Minibinder variants against a Streptomyces ferredoxin

Target sequence: MANVRCPSPTCKDRIQTFRELRGEEVAAAEKALAAELDGEMFVARAFHRCTAEGCRRVQRKTRYWVGGYLPEEFAHPSGSSPAGATGC

Starting 89-residue minibinder: SKEKVEEMEMFINIVKTIKEDDLLGLISKKEFIEILQERAERMRPFGLEEPVKKNIEKAKKRLKKMSFTKAAEEFIKDNEELLEELKNQ

Modelled complex:
């Protein structure tokens, strides 16, 4: 977990908590960042995502200004859902 | 001020993340210093560029004498000292 600036429109450059990519986020992030990477190997642990509700930002851990955005279905992280914690 | 403390805490947290997530193996020592210098420049509006660059120069010297991981640990300690100074102002 890391506290870094998030340049997304909803976060407006505020310091937010970022977490590791997990599950389907890994493949989605690789696809979303493919143009930015321009043939560079995608290493999932070099990136993290904003945990702010509604935010879809994924960015480099080393350079927060370098990143992209996950598809809208990822705006609702499963780990922050108290009502659905016991279900699959 | 509170803004300076938060910015310094963010900077320290980023360096800890680079070390703890095993990213030192993905970047060269030269690239590590470049990343730190780029971040120090972004801290100029908070008045933190100069003291952080002073700590970066110490890190450059340590990288010639000790392991990458140990130099990163010492850099973190130097900036934690700076953070404590800011909290006591």
């Amino acid at each position: 977990m890391a506290n870094v600036r998030c340049p997304s429109p909803t976060c407006k450059d505020r310091i937010q908590t970022f977490r590791e990519l997990r599950g389907e986020e890994v493949a989605a992030a690789e696809k979303a960042l493919a143009a930015e990477l321009d043939g560079e190997m995608f290493v999932a642990r070099a990136f993290h995502r904003c945990t702010a509700e509604g935010c879809r930002r994924v960015q480099r851990k080393t350079r927060y200004w370098v990143g992209g955005y996950l598809p809208e279905e990822f705006a609702h992280p499963s780990g922050s859902s108290p009502a659905g914690a016991t279900g699959c | 001020s509170k803004e300076k403390v938060e910015e310094m805490e963010m900077f320290i947290n980023i360096v800890k993340t680079i070390k703890e997530d095993d990213l030192l193996g993905l970047i060269s020592k030269k690239e590590f210093i470049e990343i730190l210098q780029e971040r120090a420049e972004r801290m100029r509006p908070f008045g933190l560029e100069e003291p952080v660059k002073k700590n970066i120069e110490k890190a450059k010297k340590r990288l010639k004498k000790m392991s990458f991981t140990k130099a990163a640990e010492e850099f973190i300690k130097d900036n934690e000292e700076l953070l404590e100074e800011l909290k006591n102002q």

The site on the ferredoxin combined strand residues Val4, Arg5 and Ile15, a patch around Val43, Arg45 and Ala46, and a loop running from Lys61 through Thr62, Arg63 and Tyr64 to Trp65. The starting binder met this basic, partly hydrophobic surface with its first two helices and the loop between them. All structures and outcomes described here were computed, not measured. Each candidate was made from the current lead, initially the starting design, and compared with it.

The first candidate, T17D+D22G, was a far poorer predicted binder. Thr17 in binder helix 1 had rested against target Lys61, while Asp22 in the loop held target Arg45 through a salt bridge and a backbone hydrogen bond. Glycine cannot form that bridge and aspartate is a poor helix former, but the candidate had no reliable pose in which to check either explanation.

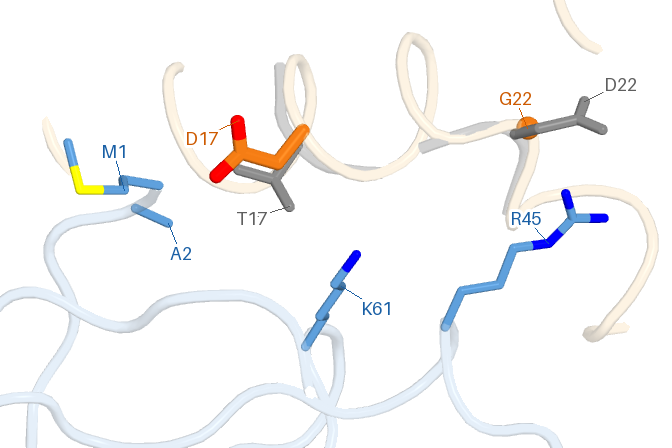
T17D+D22G is shown near target Met1, Ala2, Arg45 and Lys61, with old side chains in gray, new ones in orange and target residues in blue. Throughout, dashed lines are the polar contacts of just the one model drawn; some don't hold up in repeat predictions, and the text doesn't count them.

I18A+L23S+E31K was predicted to weaken binding greatly. In the lead, binder Ile18 lay against target Thr62, binder Leu23 against target Arg45, Ala46 and Lys61, and Glu31 in helix 2 paired with target Arg63. No dependable complex emerged, plausibly because hydrophobic surface was removed while a positive charge was placed near an arginine.

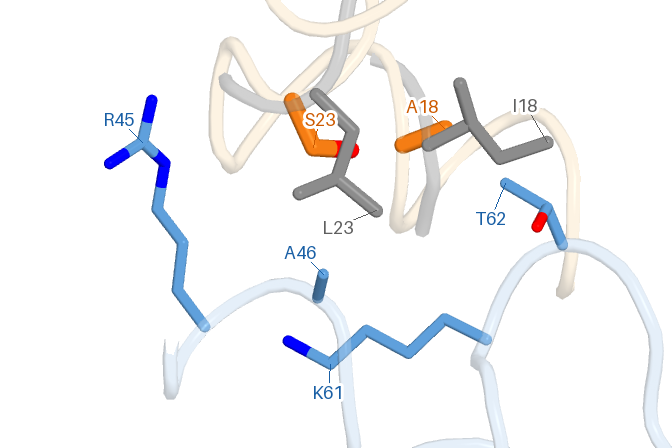
L23S and I18A are overlaid on the earlier pose beside target Arg45, Ala46, Lys61 and Thr62.

With T17W+D22F+L23M, the modelled interface deteriorated severely. All three original residues had met target Arg45 or Lys61, and their replacements could not be placed with confidence. The large aromatic rings may have been hard to accommodate, though the lost Asp22 charge or the reshaped side chain at binder position 23 could also have mattered.

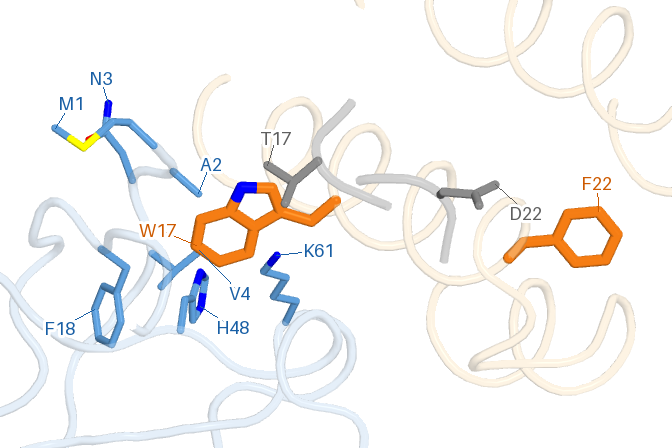
T17W and D22F appear on the earlier pose with target residues including Met1, Phe18, His48 and Lys61.

E7Q+D21P+L23F underperformed in silico by a wide margin. It removed the binder charges that paired Glu7 with target Arg5 and Asp21 with target Lys61, and enlarged the loop leucine. Proline, which lacks a backbone amide hydrogen, may also have distorted the end of helix 1. The binding mode was too uncertain to separate these effects.

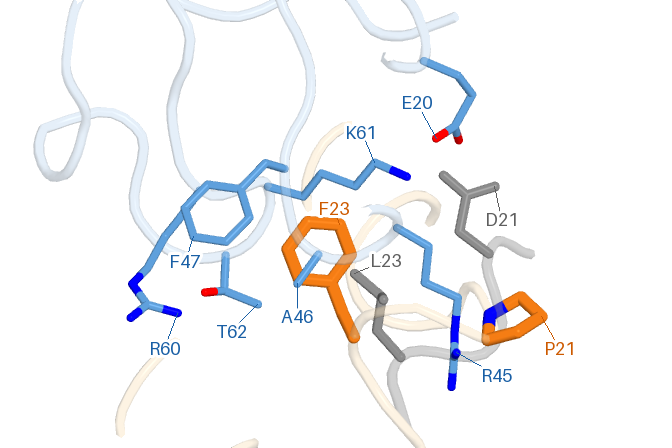
D21P and L23F are laid onto the earlier pose near target Glu20, Arg45, Ala46 and Lys61.

T17Y+D22K+E38D was predicted to impair binding severely, and gave no trustworthy arrangement of the chains. Lysine reversed the charge that had faced target Arg45, and tyrosine added bulk near target Lys61. In helix 2, Glu38 had formed a salt bridge with target Arg63 and leaned on target Trp65; aspartate keeps the charge but may have lacked the reach.

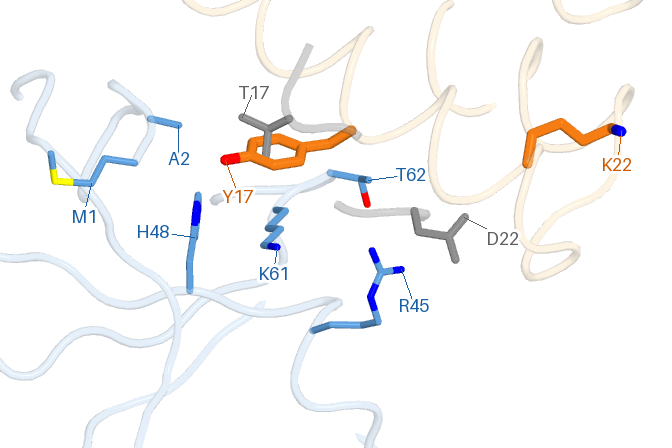
T17Y and D22K are drawn with target residues including Arg45, His48, Lys61 and Thr62.

I18M+D22G was a better predicted binder and became the current lead. Binder Met18 lay against target Thr62 as isoleucine had, while Gly22 gave up the salt bridge and only grazed target Arg45. That bridge was therefore dispensable in this setting. Flexible methionine and a freer loop backbone may have eased the fit, but the contacts did not explain the gain or assign it to either substitution.

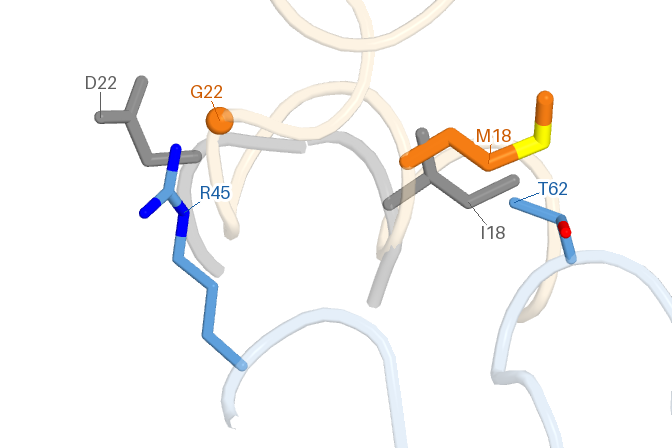
I18M+D22G is shown beside target Arg45 and Thr62.

The modelled interface deteriorated sharply with L26F+E38N. Leu26 in the binder loop had touched target Val43, and binder Glu38 had engaged target Arg63 and Trp65. The candidate found no convincing pose. Shorter, neutral asparagine cannot keep the salt bridge, a plausible cost, although the larger ring in the loop might have contributed.

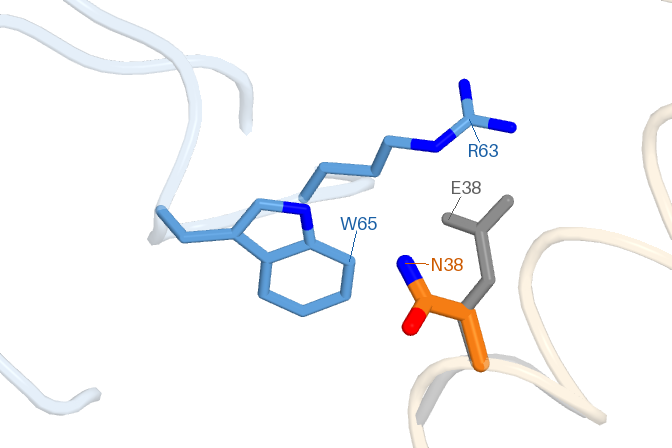
E38N is superimposed on the earlier pose next to target Arg63 and Trp65.

L23W+E38D+R42M was a much poorer predicted binder. It put a bulky ring where binder Leu23 had nestled among target Arg45, Ala46 and Lys61, and altered binder Glu38 and Arg42, both neighbours of target Trp65. Disturbing the two regions together may have been too much, but the new contacts could not be reliably determined.

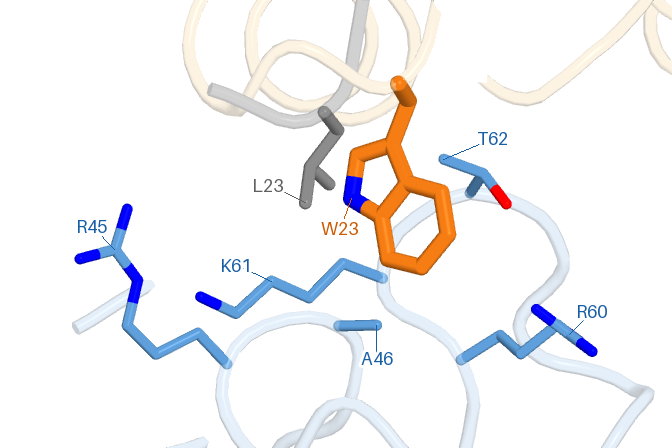
L23W is shown among target Arg45, Ala46, Arg60, Lys61 and Thr62.

R39H+E57K+E81K was predicted to strengthen binding greatly, and all three substitutions joined the current lead. In helix 2, His39 retained the contact that arginine had made with target Tyr64 and Trp65, and added a hydrogen bond to the backbone of target Thr62. A compact polar ring plausibly suits this aromatic stretch. Binder positions 57 and 81, in helices 3 and 4, had no persistent target contact before or after, but their charge reversals could have acted indirectly, so His39 cannot take sole credit.

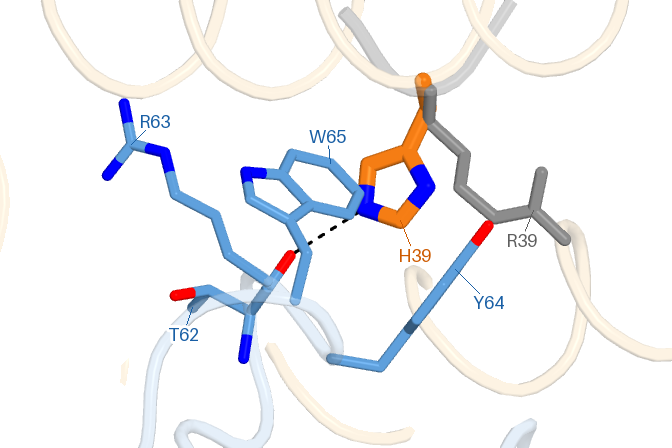
R39H is shown against target Thr62, Arg63, Tyr64 and Trp65.

L23Q+H39M underperformed badly in silico. Binder Gln23 gained a hydrogen bond to the backbone of target Arg45 but lost leucine's packing against target Arg45, Ala46 and Lys61. Binder Met39 kept target Trp65 while losing target Tyr64 and the bond to Thr62. The new polar contact apparently could not repay those combined losses.

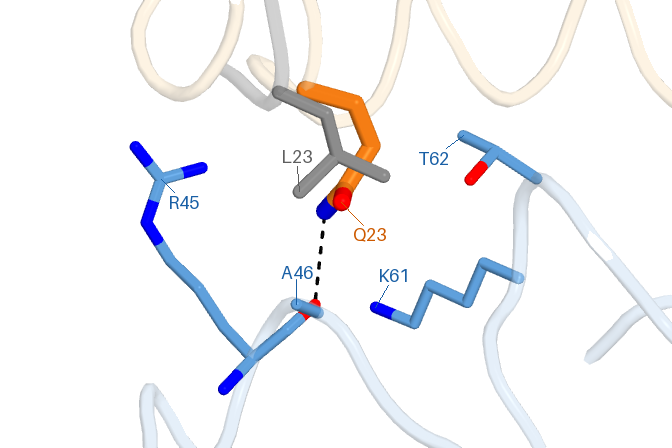
L23Q appears beside target Arg45, Ala46, Lys61 and Thr62.

M10D+D21Q+I35L was predicted to impair binding greatly. Met10 in helix 1 had spread across target Val4, Arg5, Ile15 and Tyr64, whereas aspartate only skimmed the strands. Binder Gln21 reduced the salt bridge with target Lys61 to a hydrogen bond, and binder Leu35 preserved contact with target Thr62 and Arg63. Elsewhere, binder Ile14, Thr17 and Leu23 came away from target Val4, Lys61 and Ala46, respectively. A short, charged side chain on a largely hydrophobic patch seems the likeliest cause, though it was not tested alone.

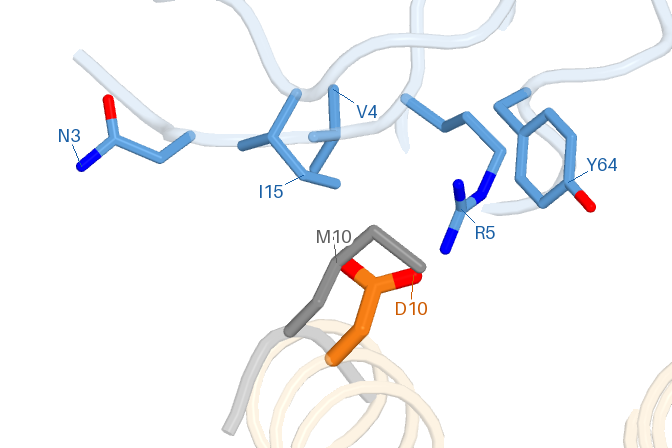
M10D is drawn with target Asn3, Val4, Arg5, Ile15 and Tyr64.

T17K+L26V left predicted binding about the same, and the lead was retained. Binder Lys17 lost threonine's contact with target Lys61 and merely brushed target Met1, Ala2 and Glu20. The smaller binder Val26 left target Val43 and scarcely reached target Arg45. Both original contacts thus appeared to be peripheral.

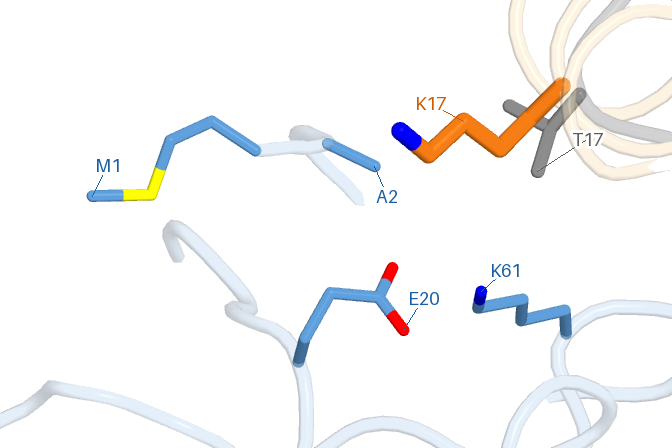
T17K is shown near target Met1, Ala2, Glu20 and Lys61.

L23W+R42M was a poorer predicted binder. Binder Trp23 sat on target Ala46 and Thr62, giving up target Arg45 and Lys61, and binder Thr17 and Leu26 lost their packing too, as if the ring had displaced the loop. Binder Met42 kept target Trp65 and added Tyr64. The setback was smaller than when E38D accompanied this pair, which hints that binder Glu38 matters, although the lead had changed in between.

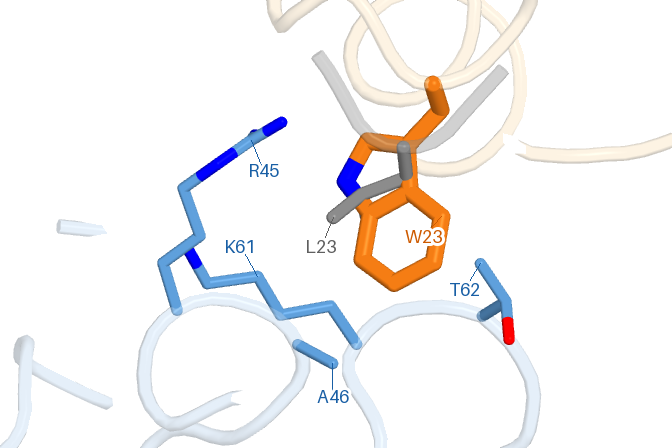
L23W is pictured with target Arg45, Ala46, Lys61 and Thr62.

T17E+K19I roughly matched the current lead in silico and was not carried forward. Binder Glu17 made only glancing contact with target Met1, Ala2, His48 and Lys61, and binder position 19 had no lasting contact as either residue. With both charges now tolerated at position 17, threonine's packing against target Lys61 seemed to contribute little.

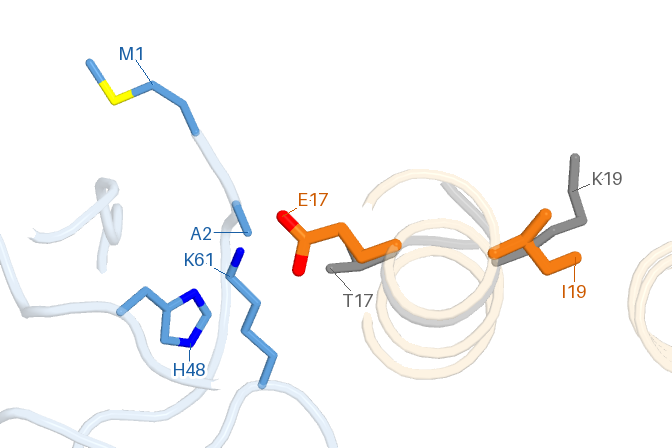
T17E+K19I is shown with target Met1, Ala2, His48 and Lys61.

V5I+L23F+H39N was predicted to weaken binding. Like tryptophan, phenylalanine at binder position 23 traded target Arg45 and Lys61 for Thr62 while keeping Ala46. Binder Asn39 maintained the hydrogen bond to target Thr62 and the contact with Trp65, but lost Tyr64. Binder position 5 stayed off the interface, and binder Ile14 gained contact with target Thr62. The repeated shift suggests that aromatic rings fit position 23 poorly.

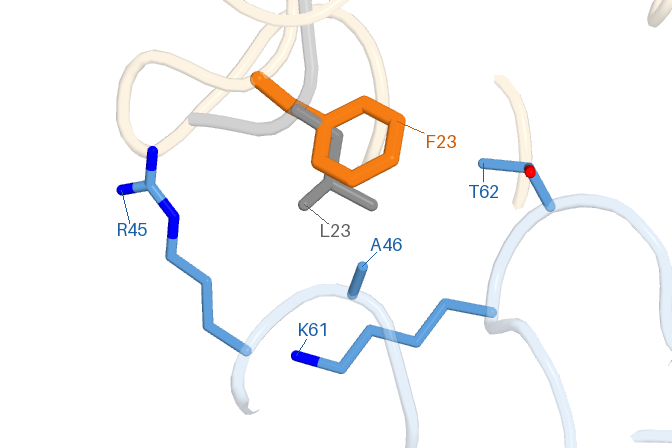
L23F is drawn beside target Arg45, Ala46, Lys61 and Thr62.

With E34Q+F46W, the modelled interface was about as good as before, so the lead stood. Position 34 in helix 2 remained at the fringe of target Arg63. Further along that helix, Trp46 lay against target Arg5, which phenylalanine had hardly reached. Tryptophan often pairs well with arginine, but the added contact brought no evident benefit.

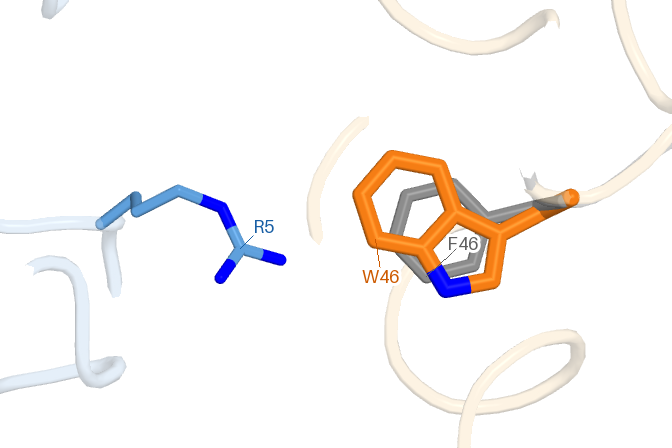
F46W is shown next to target Arg5.

T17Q+E34D made no appreciable difference to predicted binding and was not kept. Binder Gln17 rested on target Lys61 as threonine had, and binder Asp34 stayed only marginally in touch with target Arg63. The similar contacts were consistent with the similar outcome.

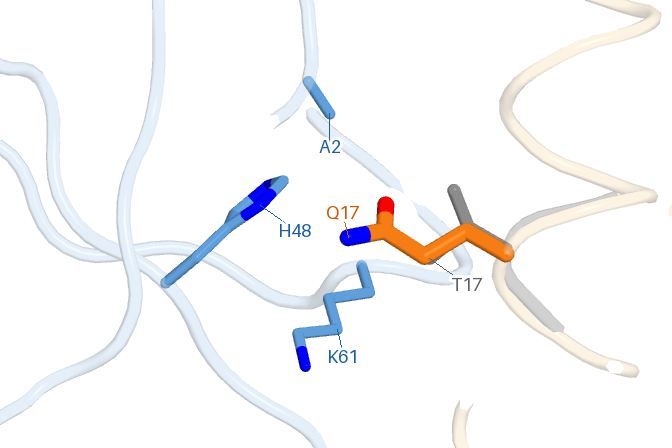
T17Q appears with target Ala2, His48 and Lys61.

H39T+R42Y performed on a par with the current lead in silico and did not replace it. Binder Thr39 lost the bond to target Thr62 and the packing against Tyr64, and only brushed Trp65. Binder Tyr42 still met target Trp65, while binder Ile14 picked up target Tyr64. Those contacts may have compensated, or His39 may matter less than its interactions suggested.

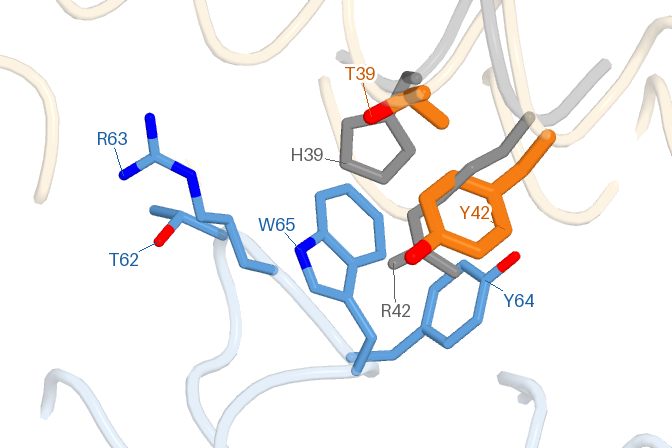
H39T+R42Y is shown along target Thr62, Arg63, Tyr64 and Trp65.

D21L+L26I+F46L was a comparable predicted binder, leaving the lead in place. Binder Leu21 gave up the salt bridge to target Lys61 and the backbone hydrogen bond with target Arg45, but also removed a negative charge near target Glu20. Binder Ile26 kept target Val43, Leu46 had no stable partner, and binder Ile14 gained target Thr62. Binder Leu23, though unchanged, lost its packing against target Arg45, Ala46 and Lys61. Relief of repulsion may have offset some losses, but the contacts did not fully explain the result.

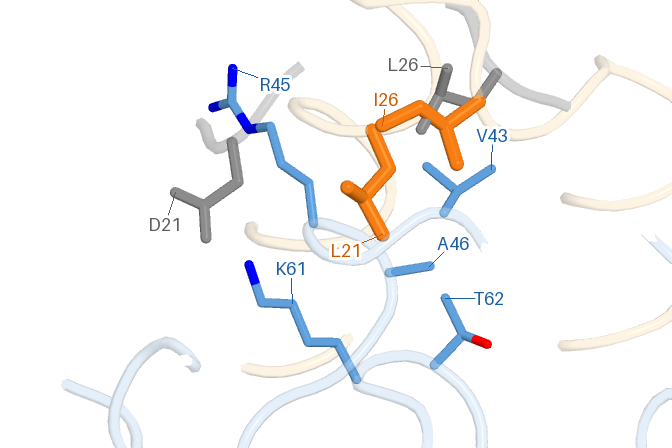
D21L and L26I are shown with the old binder laid onto the new pose, near target Val43, Arg45, Ala46, Lys61 and Thr62.

The best design overall carried I18M+D22G+R39H+E57K+E81K. It was a far better predicted binder than the start, with a confidently modelled interface in which binder Gly22 made a backbone hydrogen bond with target Arg45.

Final sequence: SKEKVEEMEMFINIVKTMKEDGLLGLISKKEFIEILQEHAERMRPFGLEEPVKKNIKKAKKRLKKMSFTKAAEEFIKDNEKLLEELKNQ

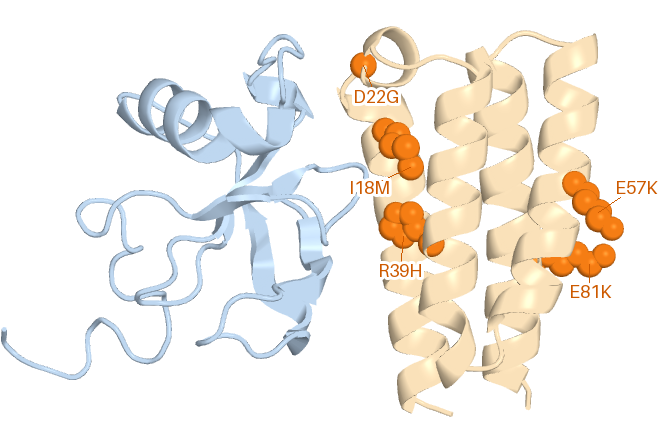
The whole final complex is shown with the target in pale blue, the binder in pale orange and side chains that differ from the start as orange spheres.

For this target, the predictions favor hydrophobic contacts flanked by acidic side chains. On helix 1, that means methionine at position 10 over target Val4, Arg5, Ile15 and Tyr64, supported by binder Ile14, and methionine at 18 against target Thr62, together with glycine at loop position 22. At binder position 23 they favor leucine, facing target Arg45, Ala46 and Lys61. Every candidate that replaced it fared worse, though always with other substitutions, and one that kept it lost its packing without penalty.

On helix 2, the predictions favor full-length glutamate at 38 beside target Arg63 and Trp65, and histidine at 39 against the target's Thr62 backbone, Tyr64 and Trp65. Histidine's advantage came together with lysines at binder positions 57 and 81, and threonine at 39 with tyrosine at 42 served about as well. Binder Glu7 and Glu31 complement target Arg5 and Arg63, although their separate contributions are unknown. Binder positions 17, 34 and 46 allow some variety, 26 accepts valine or isoleucine, and the salt bridges at 21 and 22 appear optional. The predictions argue against aspartate at binder position 10, polar or aromatic residues at 23, and a shorter side chain at 38, whether charged or neutral.